The binder covered a mostly helical patch on an MxaD family protein from an Acidimicrobiaceae bacterium, where prolines, alanines and leucines lay among positively charged side chains. All structures and binding effects described here came from computation, and none was measured.

Target sequence: MGGCPVAPACAGDIVTEHVVKAGYSSAPPEVVWSVLGDYFQLHTWASAINHCSAMTAAPAGPDARRRVVVGSNVLLEEVVEWAPNEVMAYEILGLPKALRSVQNRWVLAAHGTGTSIELTASIEPGPRPPMKLAAKAAARLIGRTNSSLVNDLVASSEKESS

Starting sequence of the 94-residue minibinder: DEDSEILQLTIQIILFFAGGVPVVIDENGRAYVGPGDNLDEDVAQIVEKLNADNFTFDLDEEDMRELSEILDVDDDEMLEKLMRFLNRVERRNR

Here is the predicted structure of the unmutated complex.
């Protein structure tokens, strides 16, 4: 059966919120990744993070899971995509059930002698109007934190390169 | 109920941006100011309004639209707009 691929299933008419934060590091991608990919050490470079600890055995990679404290909030982050020097994505767990899924996805791409960095948060609400409102609120909160993460990754990777 | 809990969480997020300190609304609908060194007087007033006997989380579609609009403004404007919203809801409920 070599038929056409099945069209992606739409989750009803649910509109996923997307928040994109971008930056540029003068460090090459492998140096940026040496910071970003050190998954259980997030708190050492990300100023918004109060605590980070491993929930799975080192070294990090596919299915790695970390416990992250941001202010008074405790989150669990489980890797769903791991492509060294290129892509790292994780599902964020422990958020309210009004949010069907929340994922952060980092993309690194060589640009000049440095690295273009993009962090996309994808927030899928539940189907009911209050859930969509909660997703909009969450997108704003996550965007604030993610802007800080991008800026800190740029700073930390540039320090490593110097 | 589930929708009430969702709306409570939304208001908590707005207060986080508006007030700069965590505000928690428990399972009974009671609002508390979380740990922090400084309490903004306007945040304190909002917490009292949320705890008022005549306030309810049975918000209608117009209320949700207004909360959505509050999420579109700058952080500096959120506190005033949230206060206006809560005053309107309070008057409606008597």
């Amino acid at each position: 059966m070599g038929g056409c691929p099945v069209a992606p299933a739409c989750a009803g008419d649910i509109v996923t919120e997307h928040v994109v934060k971008a930056g540029y590091s003068s460090a090459p991608p492998e140096v940026v990744w040496s910071v970003l990919g050190d998954y259980f050490q997030l708190h050492t470079w990300a100023s918004a993070i109060n605590h980070c600890s491993a929930m799975t055995a080192a070294p990090a990679g596919p299915d790695a899971r970390r416990r992250v404290v941001v202010g008074s909030n405790v989150l669990l982050e489980e890797v769903v995509e791991w492509a060294p020097n290129e892509v790292m994505a994780y599902e964020i767990l422990g958020l309210p059930k009004a949010l069907r899924s929340v994922q952060n996805r980092w993309v690194l791409a060589a640009h000049g002698t440095g690295t273009s960095i993009e962090l996309t948060a994808s927030i899928e609400p539940g189907p009911r109007p209050p859930m969509k409102l909660a997703a909009k609120a969450a997108a704003r909160l996550i965007g604030r934190t993610n802007s800080s993460l991008v800026n800190d990754l740029v700073a930390s990777s540039e320090k490593e390169s110097s | 109920d589930e929708d009430s809990e969702i709306l409570q969480l939304t208001i908590q997020i707005i207060l986080f941006f508006a007030g700069g300190v965590p505000v928690v609304i428990d399972e009974n609908g009671r609002a508390y100011v979380g740990p922090g060194d400084n309490l903004d007087e306007d945040v304190a007033q909002i917490v009292e309004k949320l705890n008022a006997d005549n306030f309810t989380f049975d918000l209608d579609e117009e209320d949700m639209r207004e909360l959505s609009e509050i999420l579109d403004v700058d952080d500096d404007e959120m506190l005033e707009k949230l206060m206006r919203f809560l005053n309107r809801v309070e008057r409606r409920n008597r």

The binder's first and third helices lay against the target's hydrophobic P130, L133, A137 and L141, while its acidic residues paired with target R128, K136 and R140. Each variant was made from the best design so far, called the parent, and compared with it. Mutated positions always refer to the binder.

## Variant 1: positions 13, 17 and 64

The mutations were I to N at position 13, F to I at position 17 and M to Y at position 64. In the first helix, I13 had touched target A137, and F17 target R140, L141 and R144. In the third, M64 had covered target P129, P130 and L133.

Predicted binding was essentially unchanged, and the starting design remained the parent. N13 shifted to target L141, I17 added a backbone hydrogen bond with target R144, and Y64 kept only the two prolines. Gains and losses may have cancelled.

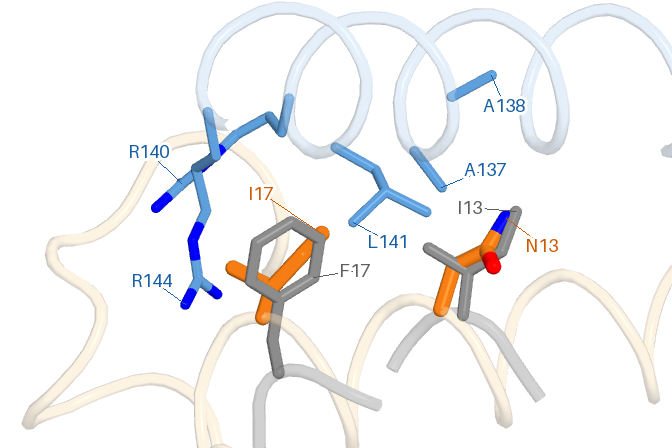
F to I at position 17 and I to N at position 13 near target A137, R140, L141 and R144, with old side chains gray, new ones orange and target residues blue. Only one of the repeated predictions is pictured each time, with dashes for its possible hydrogen bonds; a bond that most other predictions lack is treated as absent in the text.

## Variant 2: positions 3, 16 and 72

This variant combined D to E at position 3, F to L at position 16 and D to N at position 72. Binder D3 and D72 had formed salt bridges with target R128 and K136, respectively, and F16 had rested on target L141.

It scored below the parent and was dropped. E3 kept its salt bridge, but L16 and N72 only grazed the target, and binder S68 lost its hydrogen bonds to target K136. Asparagine lacks aspartate's charge, so a looser hold on that lysine was a plausible cause.

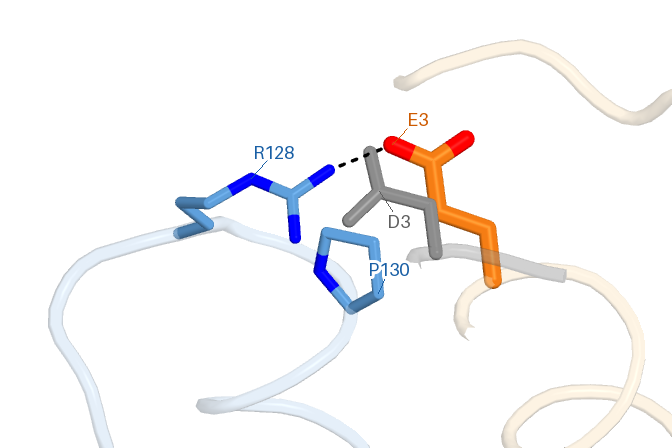
D to E at position 3, beside target R128 and P130.

## Variant 3: positions 17 and 71

F to M at position 17 was paired with L to K at position 71. F17 had lain against target R140, L141 and R144. L71, in the third helix, had contacted target K136 and A137 and made a backbone hydrogen bond with target R140.

By the model, the variant was far less likely to bind, and it was discarded. No reliable binding arrangement emerged. A lysine between two positive target residues could have been repelled, although the methionine's part could not be separated.

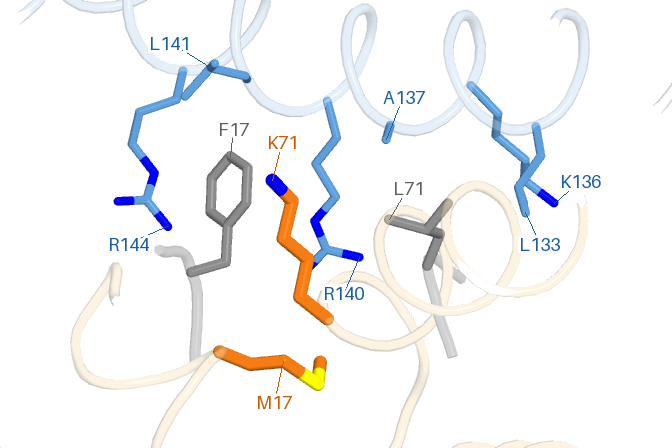
F to M at position 17 and L to K at position 71, laid onto the parent's pose near target K136, A137, R140 and L141.

## Variant 4: positions 13, 68 and 71

The changes were I to F at position 13, S to D at position 68 and L to Q at position 71. I13 and L71 had both touched target A137, and S68 had hydrogen-bonded to target K136.

Predicted binding was sharply reduced, so the parent stayed. The model could not place the binder with confidence. A bulky ring and a polar amide may have been poor replacements for the aliphatic side chains around the target's alanine, but no single mutation could be blamed.

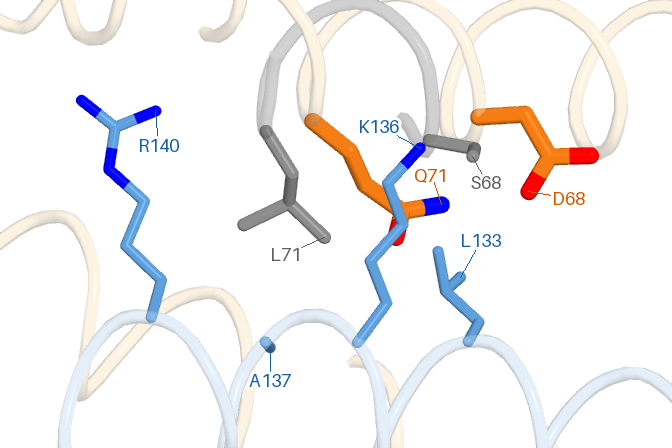
L to Q at position 71 and S to D at position 68, laid onto the parent's pose near target L133, K136, A137 and R140.

## Variant 5: positions 2 and 3

At the start of the first helix came E to Y at position 2 and D to P at position 3. Both acids had formed salt bridges with target R128, and D3 had also touched target P130.

The variant scored level with the parent and was not kept. The binder adopted a different pose, with Y2 against target P129 and P130 and P3 making no lasting contact. Stacking an aromatic ring on prolines may have compensated for the lost charges.

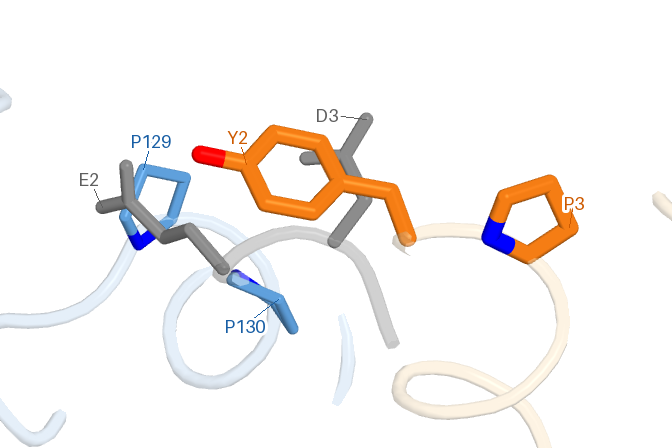
E to Y at position 2 and D to P at position 3 near target P129 and P130, with the old binder laid onto the new pose.

## Variant 6: positions 2, 6 and 16

The first helix received E to I at position 2, I to F at position 6 and F to L at position 16. E2 had paired with target R128, I6 had sat against target A98, P130 and M131, and F16 against target L141.

The modelled interaction was about as strong as before, leaving the parent in place. I2 only brushed the arginine, while F6 and L16 retained their predecessors' partners. These two positions appeared to accept hydrophobic side chains of different sizes.

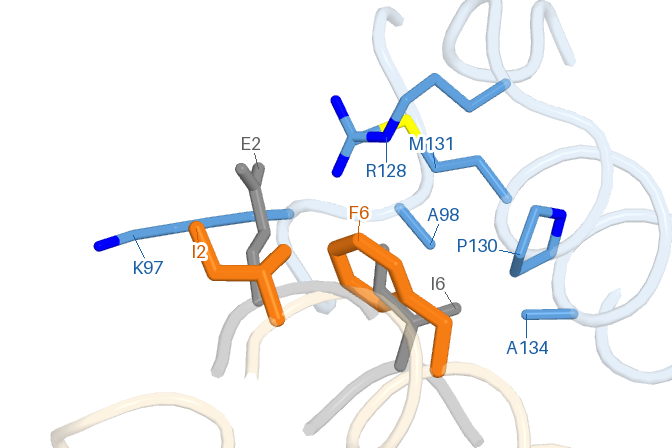
I to F at position 6 and E to I at position 2, near target A98, R128, P130 and M131.

## Variant 7: positions 13 and 40

I to L at position 13 came with D to P at position 40. I13 had touched target A137, whereas D40, in a loop, had no persistent target contact.

Predicted binding improved, and this variant became the parent. L13 still met target A137 and P40 stayed off the interface, so the contacts did not explain the gain. Leucine suits a helix better than isoleucine, and proline can stiffen a loop; either might have helped.

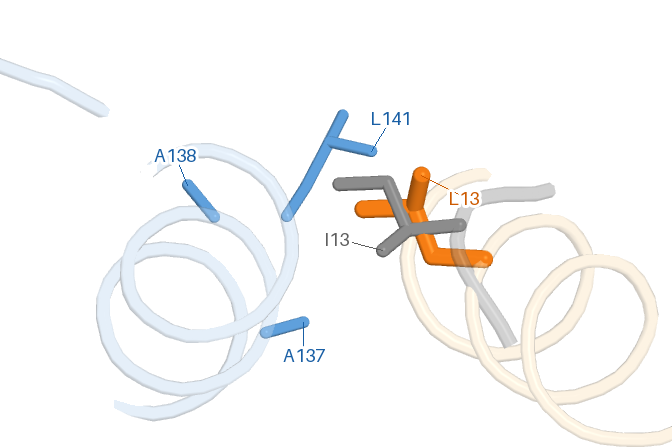
I to L at position 13, beside target A137, A138 and L141.

## Variant 8: positions 67, 71 and 72

The third helix took L to I at position 67, L to V at position 71 and D to W at position 72. L67 had contacted target L133, L71 target K136, A137 and R140, and D72 had paired with target K136.

The variant scored far below the parent and was set aside. Its position on the target was unresolved. Shortening the side chain at 71 while replacing a salt-bridging acid with a large ring may have undermined this helix's grip.

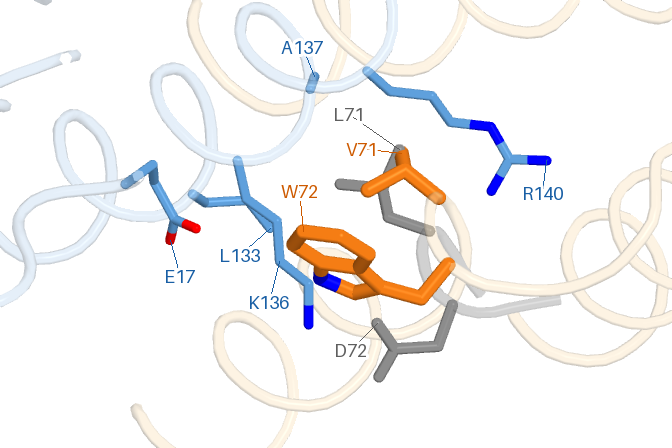
L to V at position 71 and D to W at position 72, laid onto the parent's pose near target L133, K136, A137 and R140.

## Variant 9: positions 17, 57 and 73

The mutations were F to I at position 17, F to M at position 57 and V to A at position 73. F17 had touched target R140, L141 and R144. Of the two loop residues, F57 had no regular target contact, and V73 had a backbone hydrogen bond with target R140.

The modelled interaction got stronger, and all three were carried forward. I17 added a backbone hydrogen bond with target R144, A73 kept its bond, and M57 remained off the interface. Binder T10 gained a hydrogen bond to the backbone of target A134, and binder V23 and I25 formed backbone hydrogen bonds with N73 in a target strand. The binder seemed better seated, though I17 could not take sole credit, having also appeared in variant 1 without a net gain.

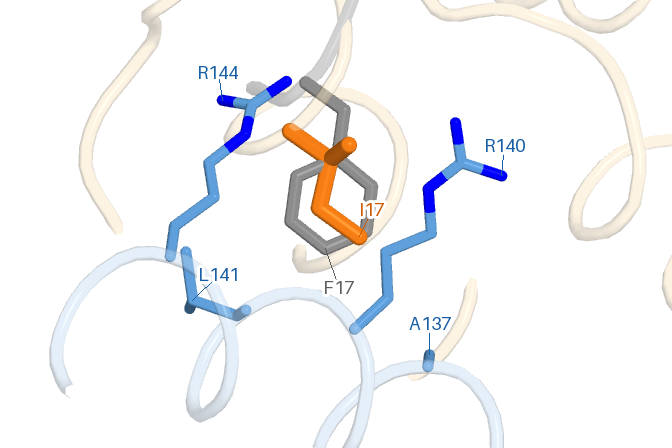
F to I at position 17, near target R140, L141 and R144.

## Variant 10: positions 2, 3 and 9

This variant carried E to D at position 2, D to N at position 3 and L to M at position 9. The acids had paired with target R128, and L9 had rested on P96 in a target loop.

The combination was expected to reduce affinity greatly and was rejected. D2 kept a salt bridge, N3 made a neutral hydrogen bond to the arginine, and M9 touched target P96 and A134. The newly gained bonds from binder T10, V23 and I25 all disappeared, suggesting that these modest substitutions had shifted the binder's seating.

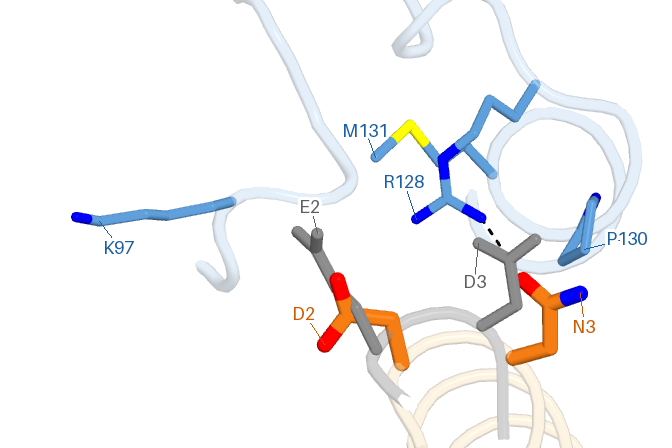
D to N at position 3 and E to D at position 2, near target K97, R128, P130 and M131.

## Variant 11: positions 13 and 71

L to V at position 13 was combined with L to D at position 71. In the parent, L13 touched target A137 and A138, and L71 lay against target K136 and A137.

The modelled interaction got much weaker, and neither mutation was kept. No dependable pose was found. Although aspartate could complement the target's nearby positive charges, both changes removed nonpolar bulk around target A137, which probably mattered more.

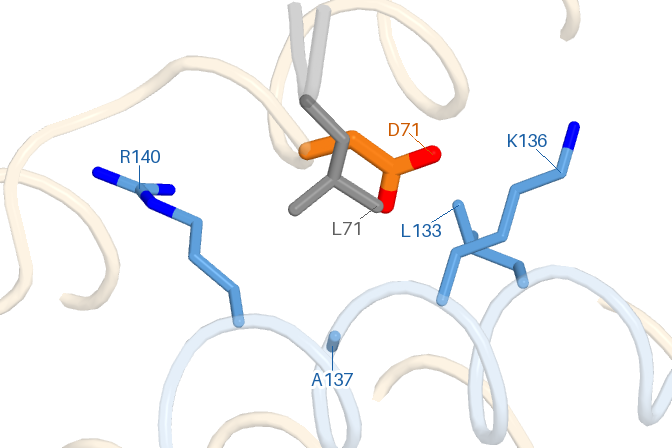
L to D at position 71, near target L133, K136, A137 and R140.

## Variant 12: positions 16, 64 and 71

The changes were F to V at position 16, M to Q at position 64 and L to I at position 71. F16 had contacted target L141, M64 target P129, P130 and L133, and L71 target K136, A137 and R140.

Predicted binding held steady, and the parent was retained. V16 still reached the target leucine, Q64 kept only target L133, and I71 preserved the contacts of L71. Unlike the earlier replacements at 71, isoleucine matched leucine in both size and hydrophobicity, which likely explained its tolerance.

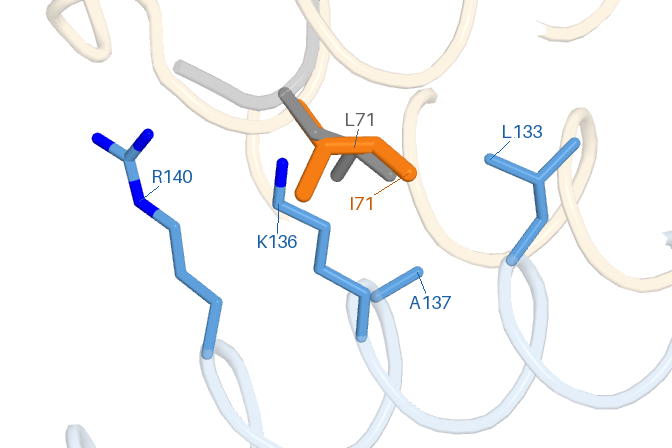
L to I at position 71, near target L133, K136, A137 and R140.

## Variant 13: positions 2 and 24

E to R at position 2 accompanied V to E at position 24. E2 had paired with target R128, and V24, in the binder's first strand, had touched target S72.

By the model, the variant was about as likely to bind as the parent, which stayed. Neither new residue held a target contact, and the backbone bonds from binder V23 and I25 to target N73 were lost. Those bonds therefore seemed dispensable here, and their loss alone was unlikely to explain variant 10.

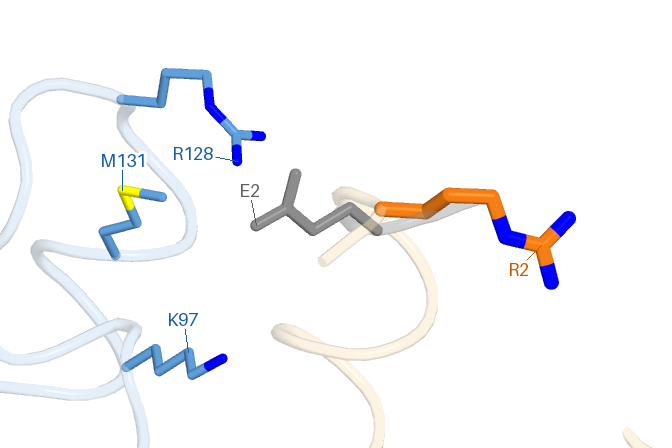
E to R at position 2, near target K97, R128 and M131.

## Variant 14: positions 4, 6 and 68

The mutations were S to A at position 4, I to A at position 6 and S to D at position 68. S4 had no stable target contact, I6 had touched target A98, P130 and M131, and S68 had hydrogen-bonded to target K136.

The variant scored above the parent and replaced it. A4 stayed off the interface, A6 kept target P130 and M131, and D68 touched target L133 and formed a salt bridge with target K136. Binder E2, L9 and I25 gained contacts with target M131, A134 and L95, respectively. The added charge pair and two helix-favoring alanines could each have contributed. Since D68 was also in variant 4, suspicion there now fell on the other two mutations.

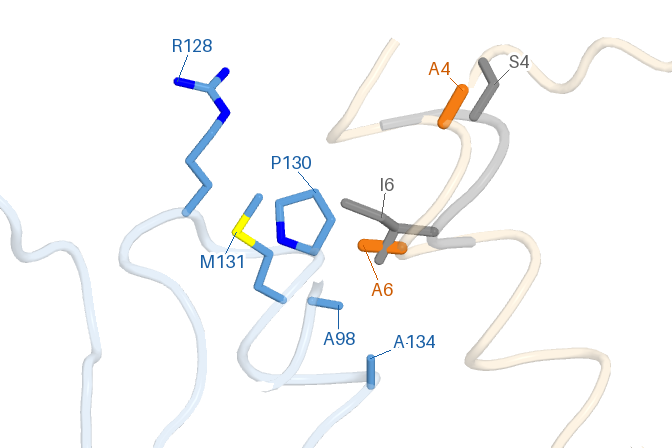
I to A at position 6 and S to A at position 4, near target A98, P130, M131 and A134.

## Variant 15: positions 2 and 94

E to D at position 2 was paired with R to Q at position 94. E2 now rested on target M131, while R94, the binder's last residue, had no consistent target contact.

Predicted binding was effectively the same, so neither was adopted. D2 kept the methionine contact and added a salt bridge with target K97, and Q94 made no lasting contact. A charge pair at this helix tip was probably too exposed to water to add much.

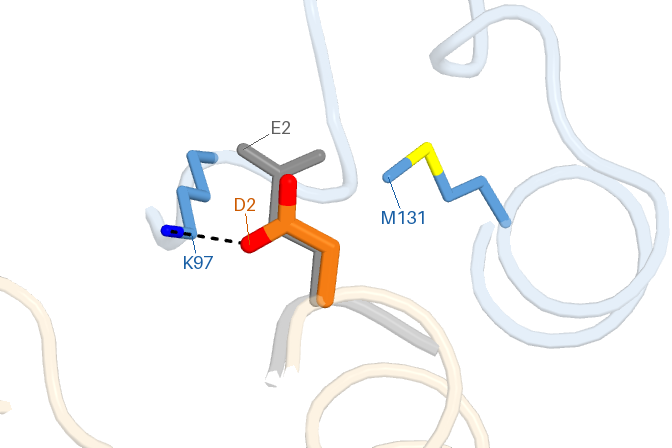
E to D at position 2, beside target K97 and M131.

## Variant 16: positions 9, 64 and 70

This variant combined L to Q at position 9, M to Y at position 64 and I to V at position 70. L9 had touched target P96 and A134, M64 target P130 and L133, and I70 had no regular target contact.

The variant was expected to reduce affinity substantially and was dropped. Q9 kept target P96 and hydrogen-bonded to the backbone of target A98, but lost target A134. Y64 kept both partners, and V70 stayed off the interface. With Y64 tolerated in variant 1, a polar group in the hydrophobic site at position 9 was the likelier cause, though the valine could not be excluded.

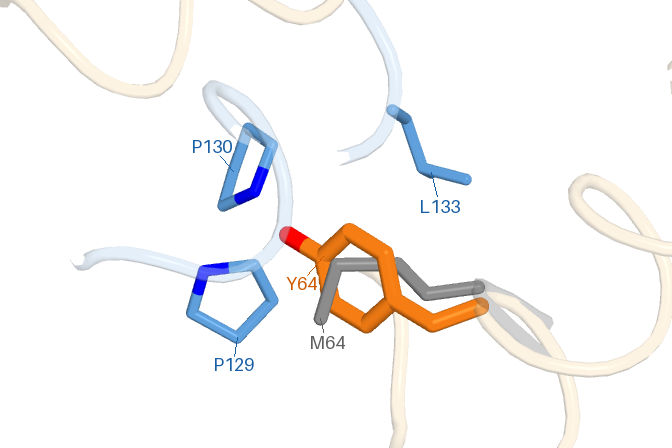
M to Y at position 64, near target P129, P130 and L133.

## The best design

Variant 14 was the overall best, carrying the eight mutations of variants 7, 9 and 14. It scored far above the starting design, and its interface was predicted with confidence.

Final sequence: DEDAEALQLTIQLILFIAGGVPVVIDENGRAYVGPGDNLPEDVAQIVEKLNADNFTMDLDEEDMRELDEILDADDDEMLEKLMRFLNRVERRNR

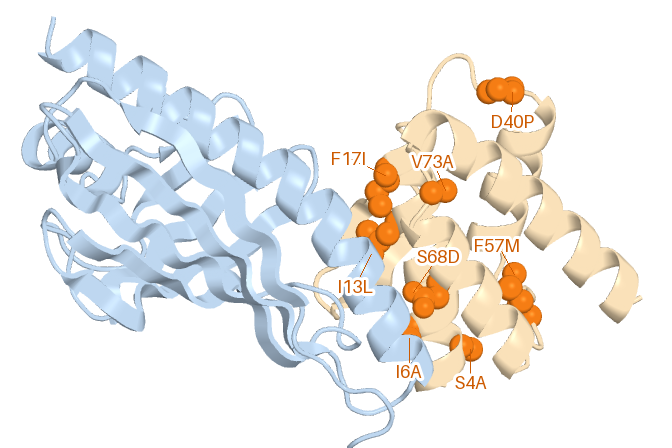
The whole final complex, with the target pale blue, the binder pale orange and the side chains that differ from the start as orange spheres.

## What the target wanted

Every variant mixed mutations, so these preferences remained inferences. The predictions favored an aliphatic center: binder L9 against target P96 and A134, L13 against target A137 and A138, I17 against target L141, L67 against target L133, and leucine or isoleucine at 71 against target K136 and A137. Binder T10 and the strand at 23 to 25 added hydrogen bonds.

Around that center, they favored acids facing the target's positive residues: binder D68 and D72 for K136, D75 for R140 and R144, and D3 for R128. Position 2 was permissive, 6 and 16 accepted hydrophobic side chains of varied size, and 64 tolerated tyrosine or glutamine.

The changes to avoid, by the model, were charged, polar or smaller residues at 71, phenylalanine or valine at 13, replacement of the leucine at 9, and loss of the acid at 72.